The target was a DUF86 domain-containing protein from the Microgenomates group, and the sequence used may represent a single domain of it.

Target sequence: MLDRGMIDKRITKIQQELRYLEDFQDFTFDDVAKDYKTHHVVERIIEVVVGYAIDINQHLIVEQGKGNLPFDFKESFLLLEGLGIYPKEFAEKISKSVGLRNILVHGYTKLDEKKFYSSIKDCYRDYTQYCRYIIDYLKKTS

Starting minibinder, 70 residues: MTKQEAKNIVMAFVIKARLELARQQDVPILDIKDPKPYPEEEKEDIREALELAKEYIGDPDIIEFLERLL

Predicted starting complex, target first:
Amino acid sequence: MLDRGMIDKRITKIQQELRYLEDFQDFTFDDVAKDYKTHHVVERIIEVVVGYAIDINQHLIVEQGKGNLPFDFKESFLLLEGLGIYPKEFAEKISKSVGLRNILVHGYTKLDEKKFYSSIKDCYRDYTQYCRYIIDYLKKTS
Amino acid sequence: MTKQEAKNIVMAFVIKARLELARQQDVPILDIKDPKPYPEEEKEDIREALELAKEYIGDPDIIEFLERLL
Repeated sequence: MLDRGMIDKRITKIQQELRYLEDFQDFTFDDVAKDYKTHHVVERIIEVVVGYAIDINQHLIVEQGKGNLPFDFKESFLLLEGLGIYPKEFAEKISKSVGLRNILVHGYTKLDEKKFYSSIKDCYRDYTQYCRYIIDYLKKTS
Repeated sequence: MTKQEAKNIVMAFVIKARLELARQQDVPILDIKDPKPYPEEEKEDIREALELAKEYIGDPDIIEFLERLL
């Protein structure tokens, strides 16, 4: 049975983290690159957002899916397209967030501060839209 | 049994177990800690999933997770 309370709680947590992430969108590239504390805060925000989205994805696939279960976390984003939650193009775009999270958690073997800075804006945009897709899906199934 | 059928059986158990632990600990799945061994009456299902994971999947993280539940 679909646990709407679990999904709503995680959506709220994602939206709260996105509000924190919004504060960093006006930072210059040098501000983020030079302050390691700011780097860690942004990395943790993105990690939490992606993590809670994976929880939602896996729950929806288990409770609403009719096909194969996801083996990995990237697949959990891709399979939501099959549920009619969002279009294929969005599924492919947001599934790349798993790779971004892995790079952030495991550190920079070669530092690319421009990619890190652009990831803030991409995460904010994509997970704002992700939350809207999930909310709209829950309204249609209520 | 096909590889895909075994994978679905294993992943159904693993996903359900991870989500329950995440709910209990109030953290995302990626942050769950220290799963406890399951009650004896539930261990048969874990052993079956572990056998299928070792034979058909081979992923060390999934195998280790299941082993911690025993």

The site comprised a helical surface of the target, including Lys9, Gly51, Tyr52, Asp55, Gln58 and Phe73, and a loop spanning Asn68 to Phe71. The binder engaged it mainly through its first helix and the following loop. All structures were modeled, so every effect on binding is a prediction rather than a measurement. Each step altered the best binder so far, termed the parent, and was compared with it.

## Step 1: Two loops

Val27Ile, Leu30Thr and Asp59Leu together were expected to hurt binding. Binder Thr30 kept leucine's packing against target Gly51, Phe73 and Arg101 and added a backbone hydrogen bond to Arg101, while the other two positions kept their contacts. Elsewhere, however, binder Gln4 and Asn8 lost their hold on target Asn68 and Leu69, which may have outweighed the new bond.

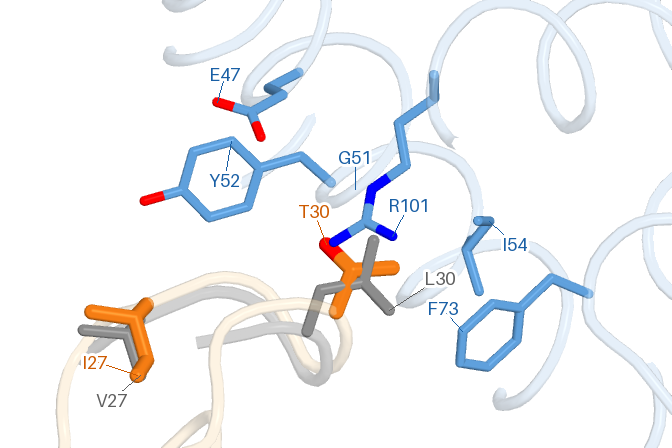
Leu30Thr and Val27Ile near target Tyr52, Phe73 and Arg101, with old side chains gray, new ones orange and target residues blue. In every panel, a dashed line is a polar contact in that particular model; a bond that most other predictions lack is treated as absent in the text.

## Step 2: Position 27

Val27Ala was expected to hurt binding severely, and the complex could not be modeled reliably. Binder Val27 had only grazed target Arg10, Tyr52 and Asp55, so its branched side chain may have mattered more for shaping the binder's loop.

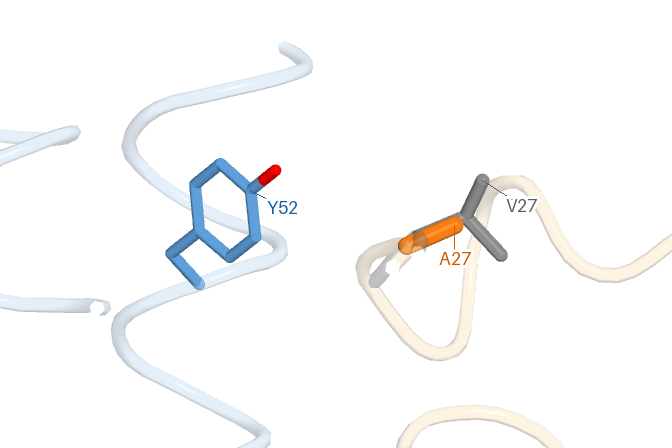
Val27Ala beside target Tyr52.

## Step 3: Positions 19, 28 and 31

The combination of Leu19Met, Pro28Ala and Asp31Ser was expected to hurt. Binder Met19 retained target His59 but gave up Asp55 and Gln58, and binder Ser31 could not replace aspartate's salt bridge to target Arg44. Although binder Ala28 preserved proline's contacts and Leu30 gained packing, Gln4 and Asn8 again lost their contacts with the target loop. No single cause could be isolated.

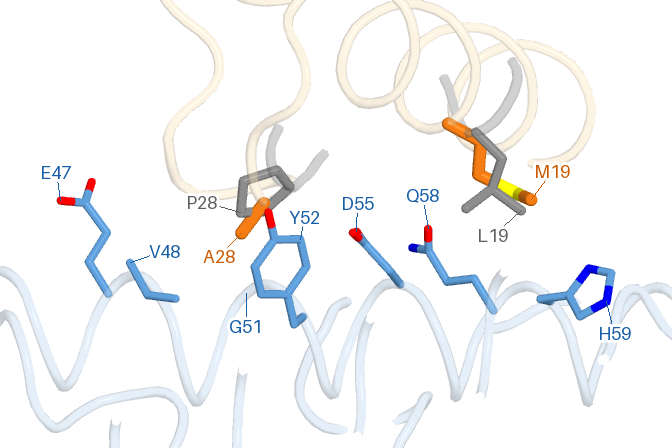
Pro28Ala and Leu19Met near target Gly51, Tyr52, Asp55, Gln58 and His59.

## Step 4: Positions 12, 15 and 30

Ala12Gln, Ile15Leu and Leu30Val were jointly expected to hurt badly, leaving the binder's placement uncertain. Binder Ile15 had nestled against target Gln58, Val62 and Pro70. Leucine's different branching may have fitted poorly there, but the other substitutions could also have been responsible.

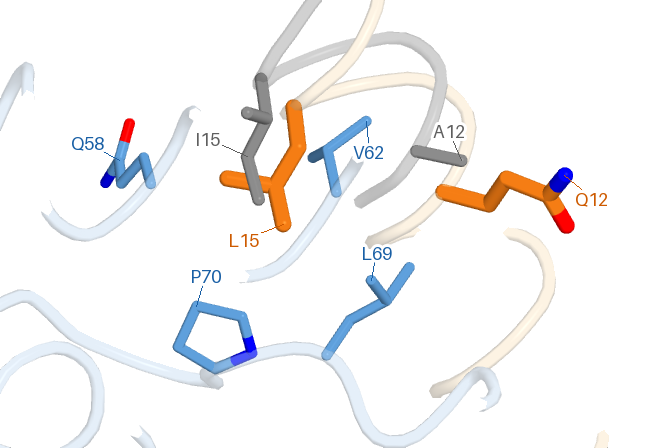
Ile15Leu and Ala12Gln near target Gln58, Val62, Leu69 and Pro70.

## Step 5: Position 26

Asp26Glu was expected to make little difference, and the parent was retained. The longer acid lost the salt bridges to target Lys9 and Lys13 and merely brushed Tyr52, suggesting that those bridges contributed little net stability.

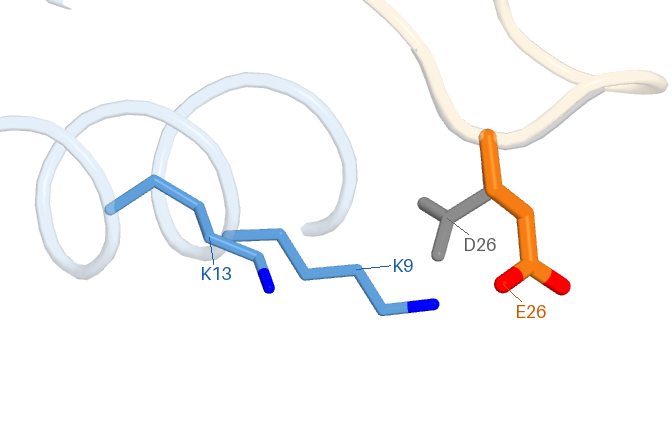
Asp26Glu beside target Lys9 and Lys13.

## Step 6: Position 29

Ile29Tyr was expected to hurt, and no dependable binding arrangement emerged. Binder Ile29 had packed against target Asp55 and Phe73, with a backbone hydrogen bond to Asp55. An aromatic ring may have suited that space poorly.

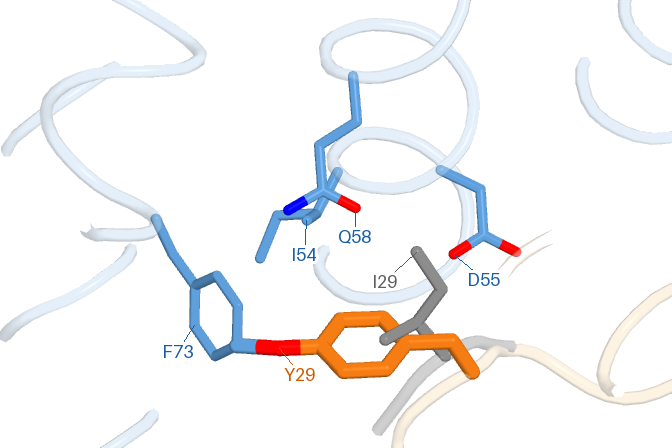
Ile29Tyr among target Ile54, Asp55, Gln58 and Phe73.

## Step 7: Position 8

With Asn8Arg, binding was expected to be hurt greatly, and the model gave no trustworthy placement. The short amide of binder Asn8 had hydrogen-bonded to target Asn68 and the backbone of Leu69. Long, charged arginine probably could not reproduce that geometry.

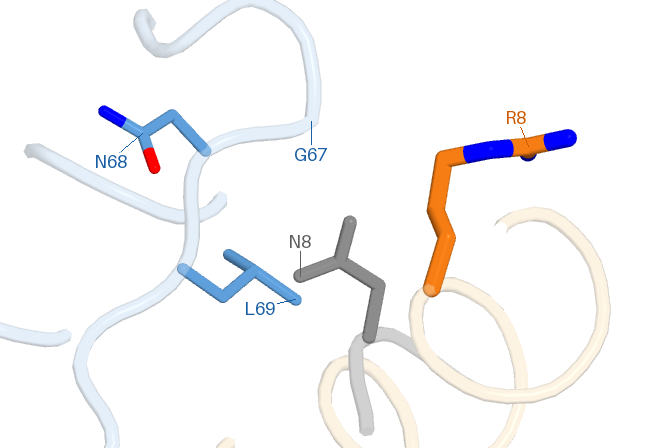
Asn8Arg beside target Gly67, Asn68 and Leu69.

## Step 8: Positions 15, 18 and 19

Ile15Val, Arg18Ser and Leu19His were together expected to hurt sharply, with no reliable complex. Binder Arg18 had scarcely reached target Phe73, whereas Ile15 and Leu19 had covered target Asp55, Gln58, His59, Val62 and Pro70. Shrinking one and making the other polar plausibly weakened this packing, though neither was tested alone.

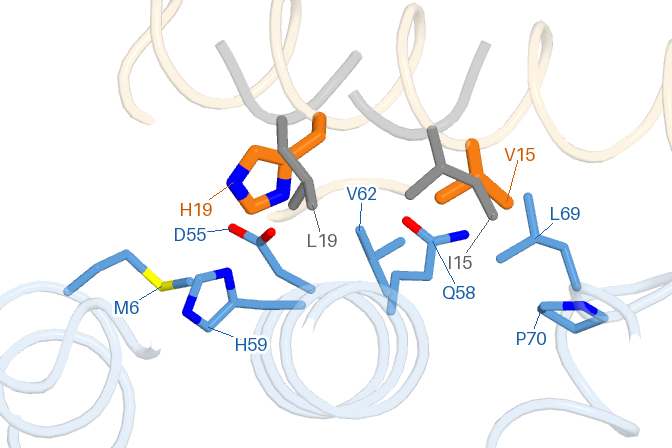
Leu19His and Ile15Val near target Asp55, Gln58, His59, Val62 and Pro70.

## Step 9: Position 23

Arg23Glu was expected to help, and it entered the parent. Binder Arg23 had lain at the edge of the like-charged target Arg10, whereas glutamate formed salt bridges with both Lys9 and Arg10. Turning repulsion into attraction was the likely benefit. Binder Leu19 also exchanged target Gln58 for Met6.

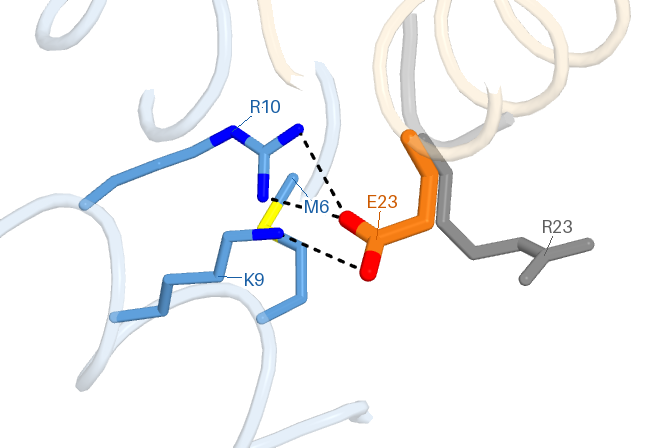
Arg23Glu beside target Met6, Lys9 and Arg10.

## Step 10: Position 29

Ile29Phe was expected to hurt. The binder kept its backbone hydrogen bond to target Asp55 and its contact with Phe73, but traded packing on Asp55 for Ile54 and Gln58. Taken with the tyrosine variant, this suggested that a compact aliphatic side chain fitted better than a ring, even one touching more residues.

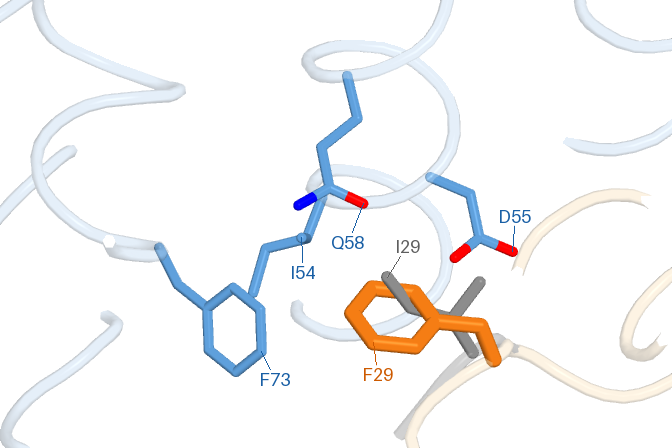
Ile29Phe among target Ile54, Asp55, Gln58 and Phe73.

## Step 11: Position 13

Phe13Val was expected to help and was carried forward. Neither side chain touched the target consistently, and binder Leu19 lost its packing on target Met6. The contacts therefore did not explain the gain, which may have arisen within the binder.

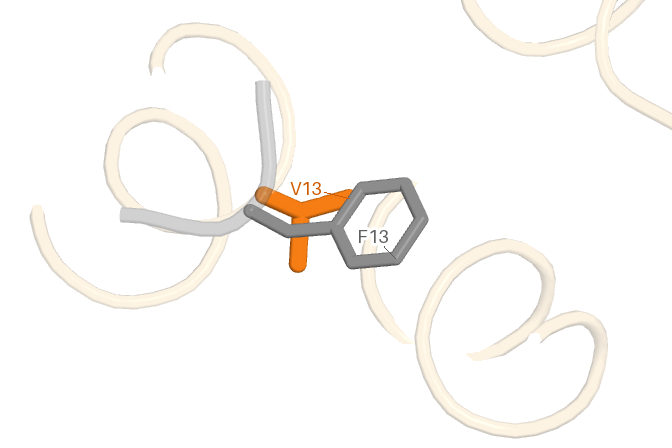
Phe13Val, with no target residue close enough to be drawn.

## Step 12: Position 27

Val27Thr was expected neither to help nor to hurt appreciably, and was not adopted. Threonine still skimmed target Tyr52 and Asp55, though no longer Arg10. Because it shares valine's branched shape, which alanine lacks, shape probably mattered more here than hydrophobicity.

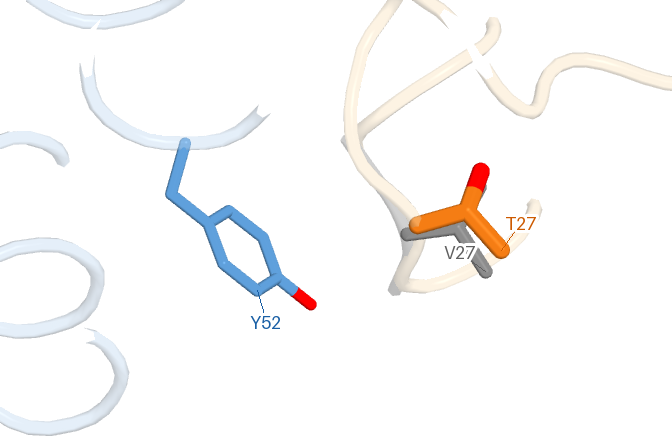
Val27Thr beside target Tyr52.

## Step 13: Position 22

Ala22Gly was expected to hurt considerably. Binder Ala22 had only lightly touched target Arg10 and Asp55, yet the losses were widespread: the binder's Asn8 bond to target Asn68, its Ile15 packing on Pro70 and its Asp26 bridge to Lys9. Binder Leu19 did regain target Met6. Glycine's flexibility may have loosened the helix that aligned these contacts.

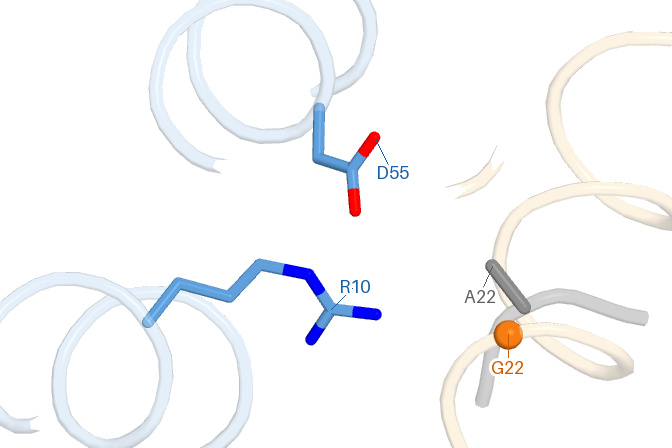
Ala22Gly near target Arg10 and Asp55.

## Step 14: Position 59

Essentially no change in binding was expected from Asp59Glu, so the parent stood. Both acids rested against target Phe71, and the extra methylene brought no new partner.

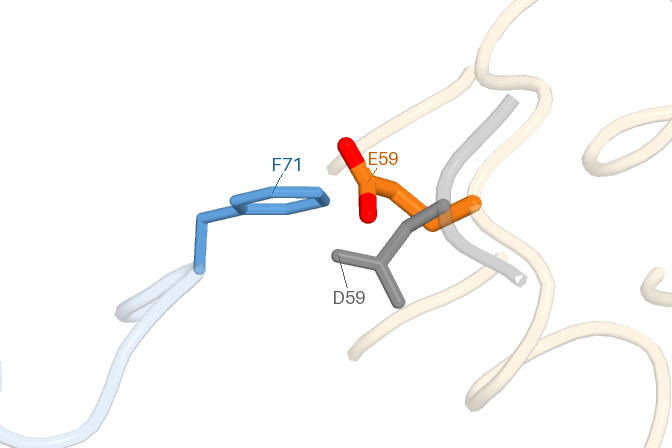
Asp59Glu beside target Phe71.

## Step 15: Positions 4, 23 and 30

Gln4Glu, Glu23Gln and Leu30Arg were collectively expected to hurt. Neutral binder Gln23 lost the salt bridges to target Lys9 and Arg10, a plausible cost given step 9. Binder Glu4 and Asn8 both loosened from target Asn68, while Arg30 exchanged target Arg101 for Val50 and Ile54. New contacts from binder Lys7 to the target loop apparently did not compensate.

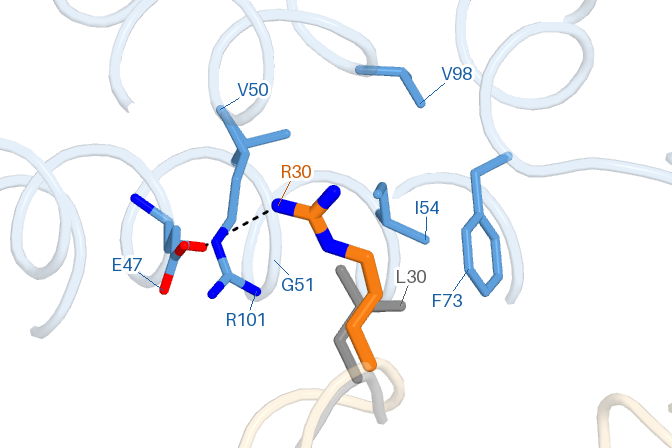
Leu30Arg near target Val50, Ile54, Phe73 and Arg101.

## Step 16: Positions 12, 30 and 35

Ala12Lys, Leu30Pro and Pro35Ala together were expected to help, and all three were kept. Binder Lys12 packed on target Leu69, which alanine had only grazed, presumably using its long hydrocarbon stem. Binder Pro30 gave up leucine's contacts with target Phe73 and Arg101, and position 35 remained without a steady partner. Binder Ile29 moved from target Asp55 to Gly51, and Asp59 left target Phe71. Proline may have stiffened the loop favorably, but credit could not be assigned individually.

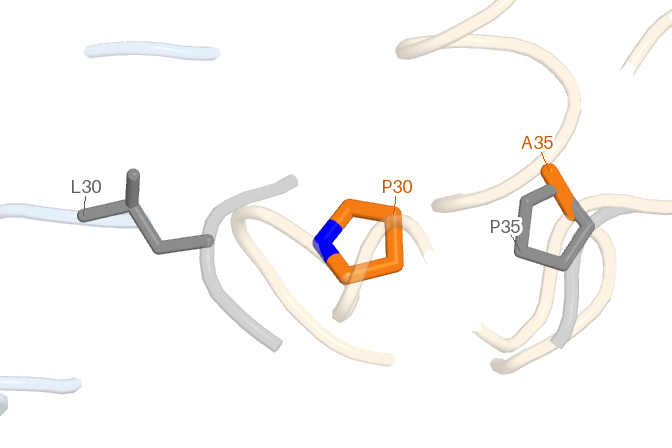
Leu30Pro and Pro35Ala, with the old binder overlaid on the new pose and no target residue close enough to be drawn.

## Final design

The best design combined Ala12Lys, Phe13Val, Arg23Glu, Leu30Pro and Pro35Ala. Its interface was modeled with confidence, and it was expected to bind far better than the starting binder.

Final sequence: MTKQEAKNIVMKVVIKARLELAEQQDVPIPDIKDAKPYPEEEKEDIREALELAKEYIGDPDIIEFLERLL

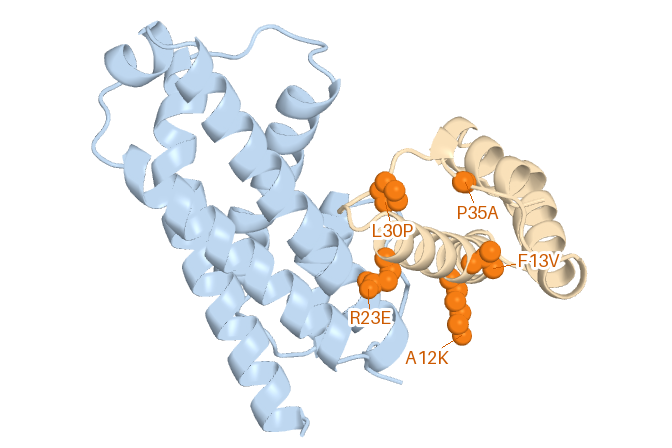
The final complex, with the target pale blue, the binder pale orange and side chains differing from the start as orange spheres.

## What the predictions favored

At the target loop, the predictions favored a short amide at binder position 8, hydrogen-bonding to target Asn68 and Leu69, supported by packing from binder Gln4 and Lys12. Hydrophobic binder residues Met11, Ile57 and Ile62 surrounded target Phe71. Binder Ile15 and Leu19 supplied aliphatic packing against the target's helical face, although they were altered only in combinations.

Target Lys9 and Arg10 favored an acid at binder position 23. In the binder's loop, the preferred arrangement was a small branched residue at 27, Pro28 against target Gly51 and Tyr52, and isoleucine at 29 against target Gly51, Ile54 and Phe73. Away from the interface, valine was preferred to phenylalanine at binder position 13.

The predictions argued against arginine at binder positions 8 and 23, glycine at 22, alanine at 27, and phenylalanine or tyrosine at 29.